# A nanobody against an eL8/eL30-family ribosomal protein

The target was a ribosomal protein eL8/eL30/eS12/Gadd45 domain-containing protein from a Clostridiales bacterium.

Target sequence: MLNEDKPYHLISLAYKGGNLVTGTELCRSAISKGKAKLVLLSGDCSDNTRKLFTDKCLHKGIPIRIFGTKSRLGRAVGKVDRAVAAVLDEGFSREILKLIDT

Starting nanobody: QVKLQESGGGLVQPGGSLRLSCASSVPISLFYSMGWYRQAPGKQRELVAGITVKGTTNYADSVKGRFTISRDDAKNTVFLQMNSLTTEDTAVYYCNAALGRGPDGVYYWGQGTQVTVSS

Backbone model:
């Protein structure tokens, strides 16, 4: 993916603005409460994490994409490794999807 | 649980047409892409046609100009219109849906529908 850094720039901005959460517990909660507008899975996440979030998002009708790596997502949000993030804002969700779905 | 169900296969004469449908148990707008693959006896499964959530299409060279992929998000269905069929189009056709690309993507497959082109 030639433009992988662009989605991560928007992810960083969403996180700084309080429009994105990371980690299994917070993302599961955001999905269950109807706050998640887009879920992002790192490509090297565990099979358990992949199944959990794909099943949950498809059941709830929430867009989900597998993109990038745990290391890169972690760096975007100032953490070590992060397998999953949930975008809470419709505008950020739409713009991040545009960059991933090119 | 995601289920993809193909229909519309069957026996057709050379030069004929068939329309395949793939109905999804979830909104197809949730997938990055959907498509049709086929596998003829003794051959590897090959991509026939794909369509992204943005509507961008791609086709195998062997079917360009004869096959058309389309999507109807309201019906949660992807279609493959197959015209000018030849015996070399005989295969099992599989519907596919993807949440990403490459080896790390998550892919869902239908069970397949047989298309047989024979005199």
């Amino acid at each position: 993916m030639l433009n992988e850094d662009k989605p991560y720039h928007l992810i960083s901005l969403a996180y700084k603005g309080g429009n994105l959460v990371t980690g299994t517990e917070l993302c599961r909660s955001a999905i269950s409460k109807g706050k998640a507008k887009l879920v992002l899975l790192s490509g090297d996440c565990s099979d358990n994490t992949r199944k959990l979030f794909t099943d949950k998002c498809l059941h709830k009708g929430i867009p989900i994409r597998i993109f990038g790596t745990k290391s890169r997502l972690g760096r975007a949000v100032g953490k070590v490794d992060r397998a999953v993030a949930a975008v809470l804002d419709e505008g950020f969700s739409r713009e991040i999807l545009k960059l991933i779905d090119t | 649980q995601v289920k993809l169900q193909e229909s519309g296969g069957g026996l057709v004469q050379p030069g004929g047409s068939l329309r395949l449908s793939c109905a999804s148990s979830v909104p197809i707008s949730l997938f990055y892409s959907m498509g049709w693959y086929r596998q003829a006896p003794g051959k590897q499964r090959e991509l026939v046609a794909g369509i992204t959530v943005k509507g961008t299409t791609n086709y195998a060279d062997s079917v360009k100009g004869r096959f058309t992929i389309s999507r109807d998000d309201a019906k949660n269905t992807v279609f493959l219109q197959m015209n000018s069929l030849t015996t070399e189009d005989t295969a099992v056709y599989y519907c596919n849906a993807a949440l990403g690309r490459g080896p790390d993507g998550v892919y869902y497959w239908g069970q397949g529908t047989q298309v047989t082109v024979s005199s």

The site comprised a target strand (I64 to F67), a helix bearing R50, T54 and L58, and the C-terminal tail around D101. The nanobody's CDR1 lay against L58 and R65, CDR2 touched D101, and CDR3 paired with the backbone of I66. Numbering is sequential along each chain, not by an antibody scheme.

All structures and outcomes here were computed, and none was tested experimentally. Each step mutated the baseline, the best nanobody so far.

## Step 1: L to M at position 30, K to G at 54, L to I at 99, R to I at 101

The variant scored far below the starting design, with no reliable pose. Both replaced leucines had rested on target L58, so reshaping them may have spoiled a hydrophobic fit.

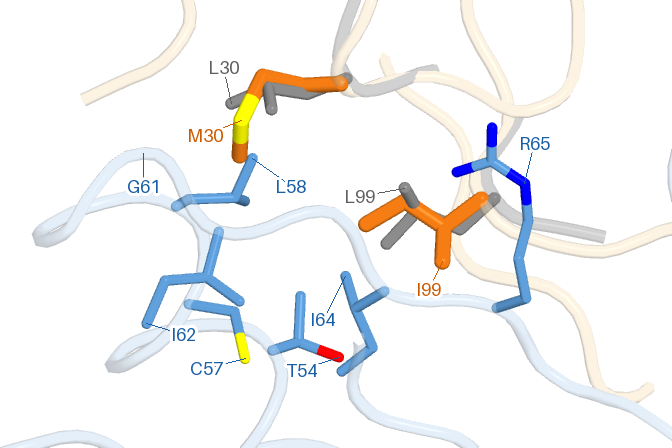
Mutations at binder positions 30 and 99 near target L58 and I64, with old side chains gray, new ones orange and target residues blue. These views use one predicted model apiece and draw its polar contacts as dashes; a bond that most other predictions lack is treated as absent in the text.

## Step 2: Y to F at position 32, R to G at 101, Y to H at 107

Predicted binding was much weaker, and the nanobody's placement uncertain. Binder Y32 had lain against target R65 and D101, polar surroundings that phenylalanine may suit poorly.

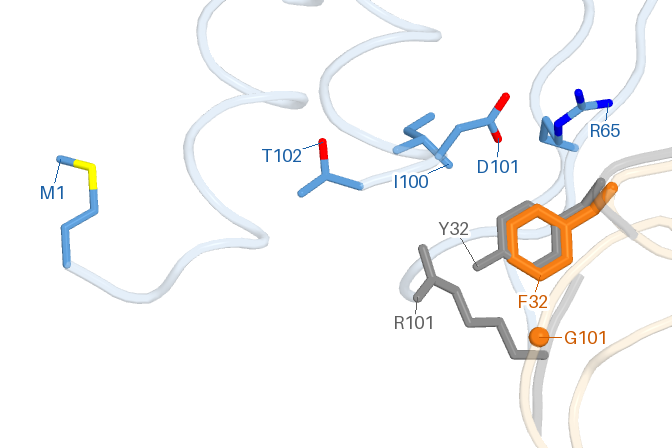
Mutations at binder positions 32 and 101 near target R65, I100 and D101.

## Step 3: T to S at position 52, R to V at 101, D to G at 104

This design scored above the baseline and replaced it. Binder V101 gave up arginine's hydrogen bond to target I100, while G104 kept the backbone bond to target R50. Binder Y32 and K54 gained hydrogen bonds to the tail, which may have outweighed the loss.

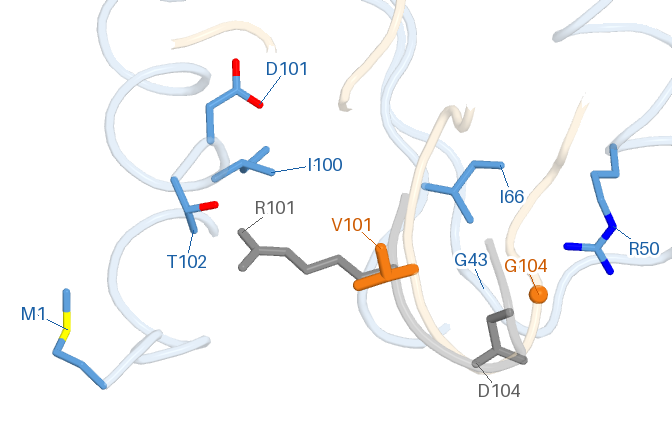
Mutations at binder positions 101 and 104 near target R50 and I100.

## Step 4: L to F at position 30, L to G at 99, G to V at 100, P to N at 103

The modelled interaction got much weaker, leaving no trustworthy pose. Glycine at 99 removed a side chain that had covered target T54, L58 and I64, one plausible cause.

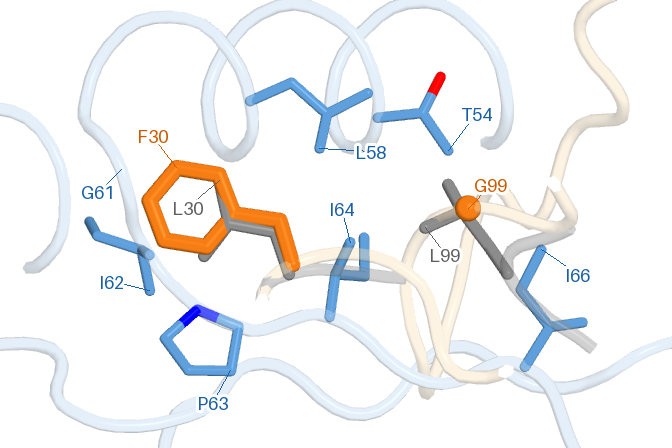
Mutations at binder positions 30 and 99, overlaid on the earlier pose near target L58 and I64.

## Step 5: S to N at position 29, F to M at 31, Y to W at 32, V to I at 106

These mutations were predicted to destabilize the complex greatly. Binder W32 lost tyrosine's contacts with target R65, D101 and T102, and binder V2 and L99 left target L58. The added contact between binder I106 and target T54 evidently did not compensate.

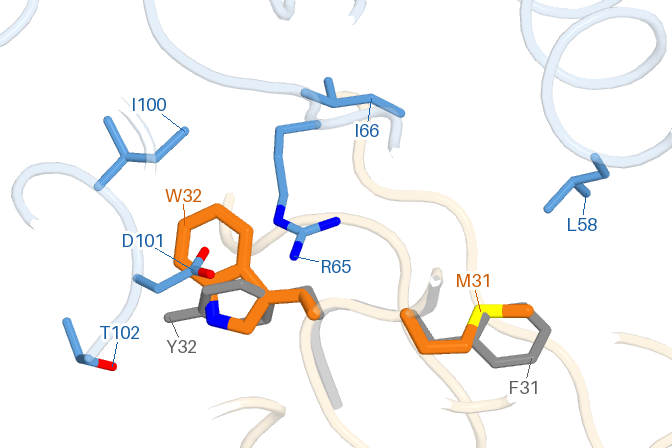
Mutations at binder positions 31 and 32 near target L58, R65 and D101.

## Step 6: L to S at position 30, Y to F at 32, V to F at 106, Y to W at 108

The design fell far below the baseline and could not be placed reliably. Serine offered little to cover target L58, and phenylalanine at 32 lacked a hydroxyl for hydrogen bonding to target T102.

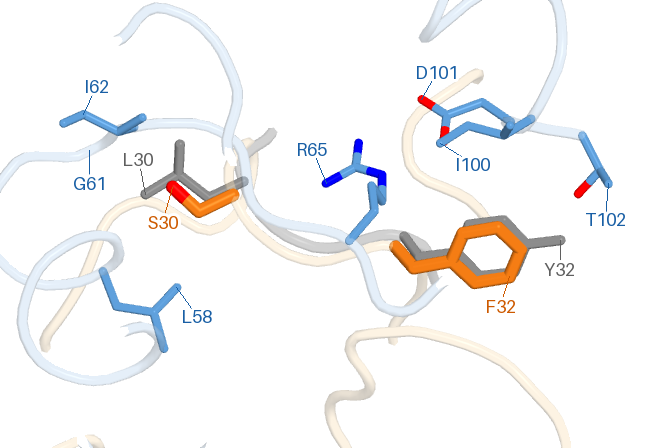
Mutations at binder positions 30 and 32 near target L58 and T102.

## Step 7: L to F at position 30, K to Y at 54, L to F at 99

Much weaker binding was predicted, without a dependable pose. Two rings may have crowded target L58, and the lysine that had bonded to the backbone of target K98 and D101 was gone.

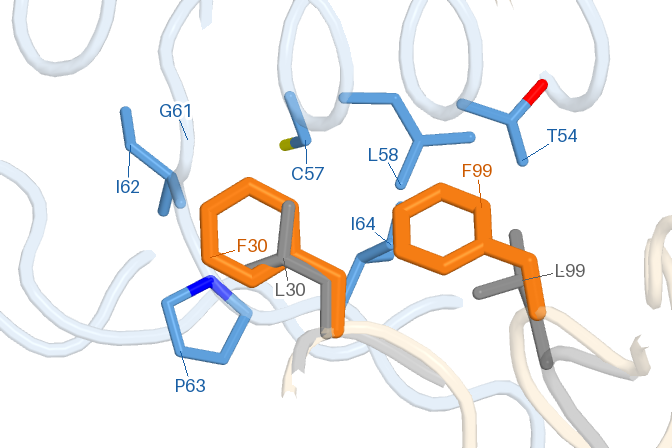
Mutations at binder positions 30 and 99, overlaid on the earlier pose near target L58 and P63.

## Step 8: F to D at position 31, L to I at 99, P to L at 103, G to S at 104

The variant scored far lower, and its pose was unresolved. Aspartate put a charge where binder F31 had touched the hydrophobic target L58, while isoleucine moved a branch closer to the backbone that paired with target I66. Either could have hurt.

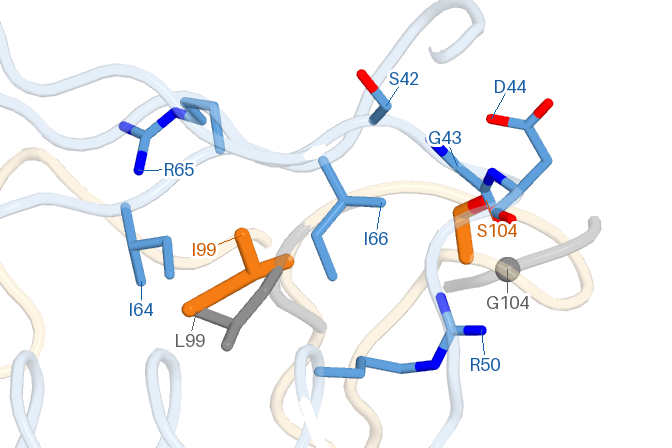
Mutations at binder positions 99 and 104, overlaid on the earlier pose near target R50 and I66.

## Step 9: Y to N at position 32, V to T at 53, K to F at 54, N to R at 58

Predicted to bind more tightly, this design became the baseline. Binder F54 traded lysine's hydrogen bonds for packing against target L97 and K98, and T53, shaped like valine but with a hydroxyl, bonded to target D101. Both plausibly helped. Binder N32 stayed against target R65 and D101, while binder R58 made no lasting contact.

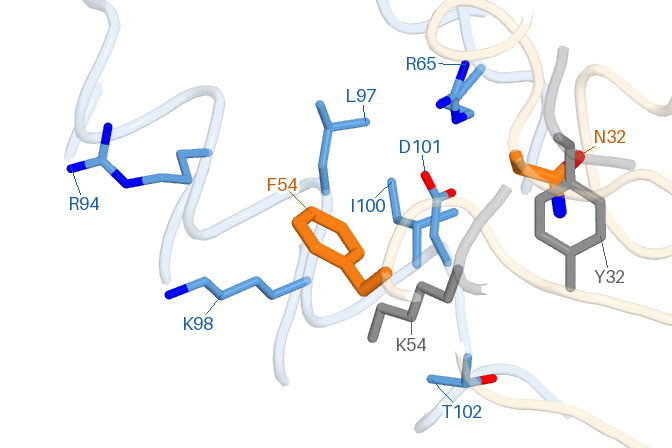
Mutations at binder positions 32 and 54 near target R65, L97, K98 and D101.

## Step 10: L to F at position 30, L to E at 99, G to K at 105

The modelled interaction weakened sharply. Binder E99 hydrogen-bonded to target T54 but lost leucine's packing on L58 and I64 and its backbone pairing with I66, probably a poor exchange. Binder F30 no longer reached target G61, I62 or P63.

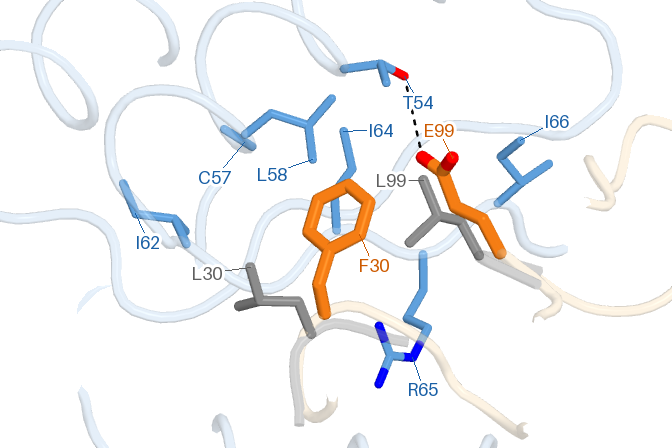
Mutations at binder positions 30 and 99 near target T54, L58 and I66.

## Step 11: F to W at position 54, L to M at 99, Y to H at 108

The result scored far below the baseline. Binder W54 added a hydrogen bond to the backbone of target L97, but M99 lost target I64 and L30 lost target L58, suggesting looser hydrophobic packing.

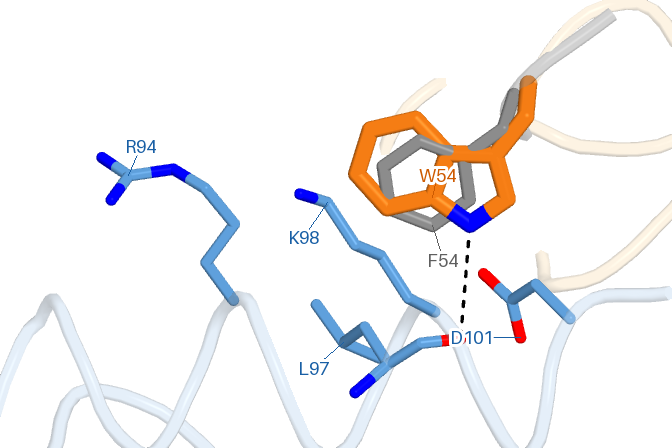
The F to W mutation at binder position 54 near target L97, K98 and D101.

## Step 12: L to F at position 30, N to R at 32, G to Y at 104, Y to E at 108

This variant was predicted to bind more weakly. Binder R32 gained hydrogen bonds to the backbone of target I100 and T102. However, F30 again left the target's G61 to P63 loop, and V106 came away from target R50 and I66, perhaps cancelling the gain.

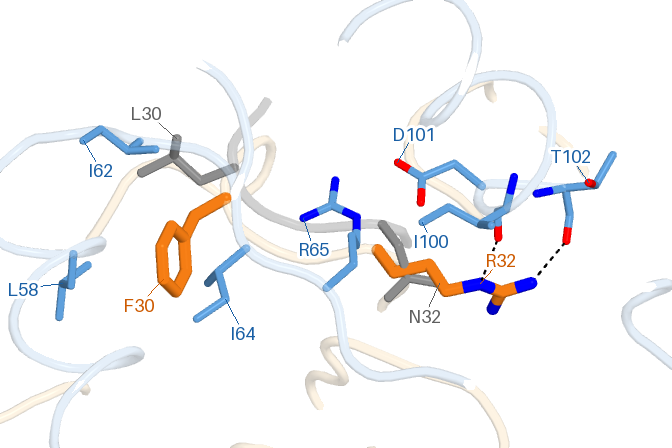
Mutations at binder positions 30 and 32 near target L58, I100 and T102.

## Step 13: F to G at position 31, N to I at 32, T to H at 56, Y to H at 108

Predicted binding dropped steeply, and no clear pose emerged. Isoleucine offered nothing polar to target R65 and D101, and glycine may have loosened the CDR1 backbone bonded to R65.

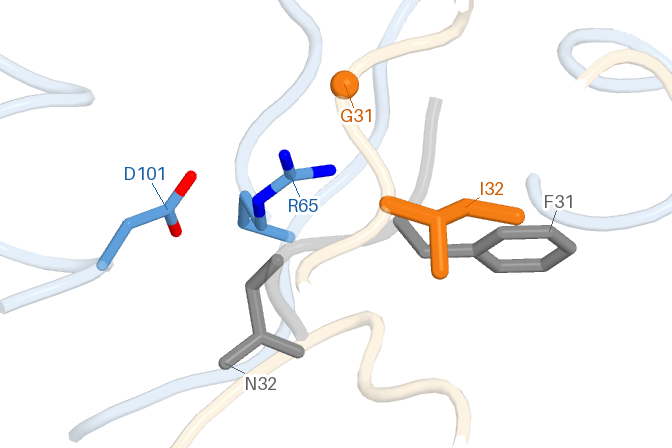
Mutations at binder positions 31 and 32 near target R65 and D101.

## Step 14: N to R at position 32, G to R at 105, Y to I at 108

The mutations were predicted to stabilize the complex and were carried forward. Binder R32 made the same tail bonds as in step 12, this time with L30 and G104 in place, and S52 bonded to the backbone of target D101. Binder R105 and I108 only grazed the target, so R32 was the likeliest contributor, though it was never tried alone.

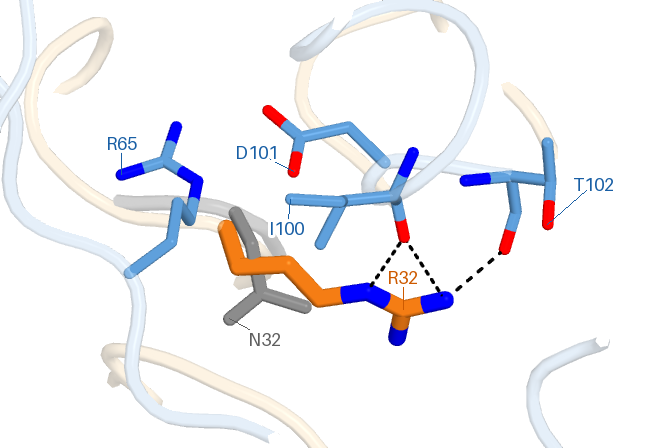
The N to R mutation at binder position 32 near target R65, I100, D101 and T102.

## Step 15: S to H at position 52, G to K at 100, V to M at 101

The design scored far lower and had no credible pose. By now binder V101 touched target L2 and paired with the backbone of I66. Larger side chains might have disturbed that pairing, or the bond from position 52 to target D101.

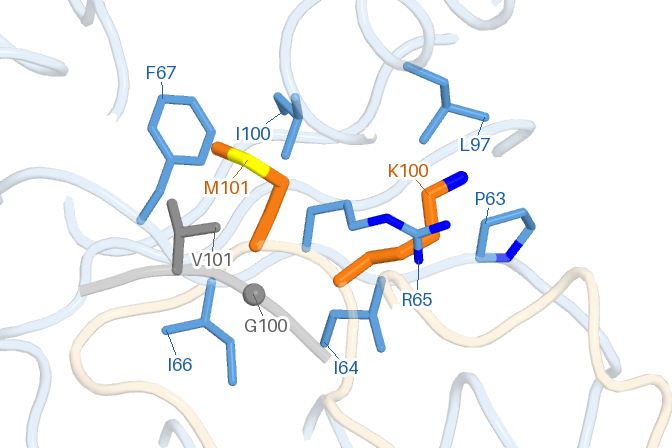
Mutations at binder positions 100 and 101, overlaid on the earlier pose near target I66 and F67.

## Step 16: F to L at position 31, G to S at 100, G to Y at 104

The modelled interaction became far weaker. Binder Y104 reached target G43 and G68, but the backbone bonds from position 104 to target R50 and from 31 to target R65 disappeared. Binder L99 also left target L58, so the new contacts seemed to cost established ones.

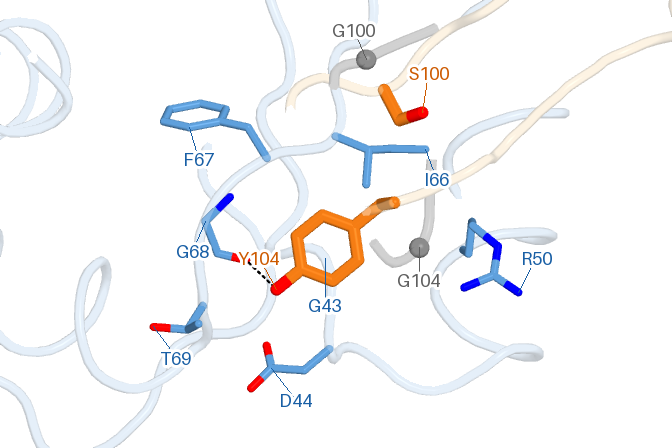
Mutations at binder positions 100 and 104 near target G43, I66 and G68.

## Step 17: T to G at position 56, G to S at 104, V to H at 106

A large destabilization was predicted. Binder H106 kept valine's partners, but S104 lost the bond to target R50, T53 lost target D101, and L99 slipped off target L58. The effects apparently spread across the site.

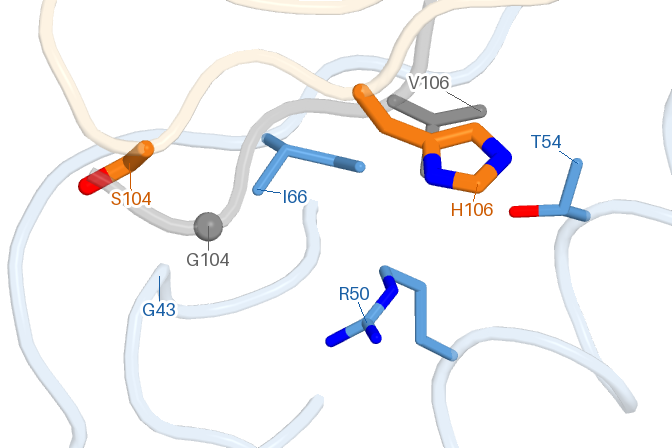
Mutations at binder positions 104 and 106 near target R50 and I66.

## Step 18: L to T at position 30, F to Y at 54, G to A at 104, R to E at 105

The variant was predicted to bind far more weakly, despite a salt bridge from binder E105 to target R50 and new backbone-directed bonds from T30 and Y54. The shorter T30 lost target L58 and P63, A104 lost its bond to R50, and binder S52 and T53 released target D101. Those losses probably dominated.

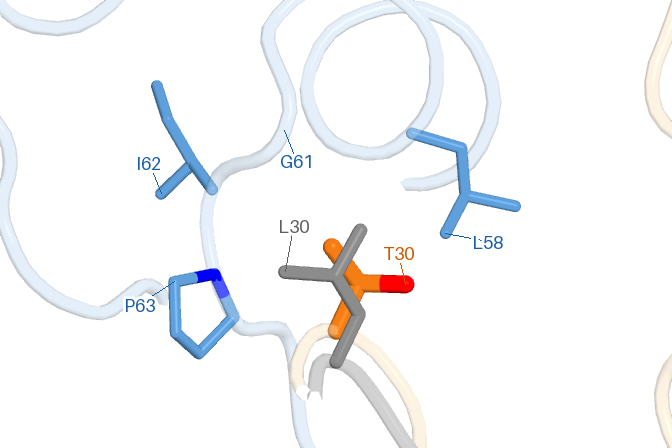
The L to T mutation at binder position 30 near target L58 and P63.

## What the target wanted

The best design came from step 14. It combined the mutations of steps 3, 9 and 14, scored far above the start, and had a confidently predicted interface.

Final nanobody: QVKLQESGGGLVQPGGSLRLSCASSVPISLFRSMGWYRQAPGKQRELVAGISTFGTTRYADSVKGRFTISRDDAKNTVFLQMNSLTTEDTAVYYCNAALGVGPGRVYIWGQGTQVTVSS

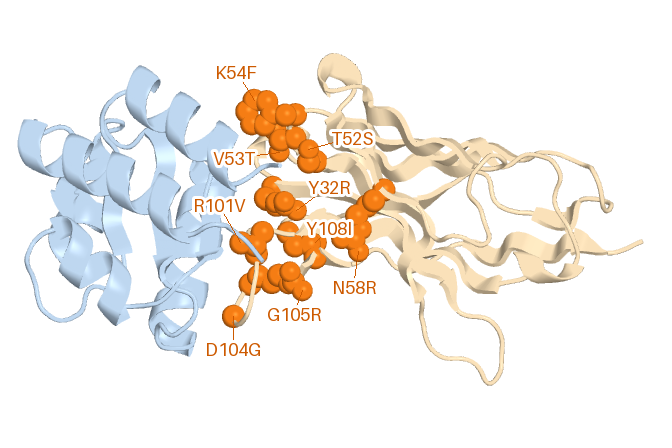
The final complex, with the target pale blue, the binder pale orange and side chains changed from the start as orange spheres.

Because mutations came in groups, individual preferences remained inferences. The predictions favored leucine at binder positions 30 and 99, covering target L58; every variant that replaced either scored lower. They also favored backbone hydrogen bonds, from binder 30 and 31 to target R65, from 99 and 101 to I66, and from glycine at 104 to R50. Compact valines at 101 and 106 supplied packing nearby.

At the target's tail, the predictions favored arginine at binder position 32, small hydroxyl side chains at 52 and 53 for D101, and phenylalanine at 54 against L97 and K98. They disfavored purely hydrophobic or very bulky replacements at 32, adding a side chain back at 104, and gaining a hydrogen bond or salt bridge at the expense of packing around target L58.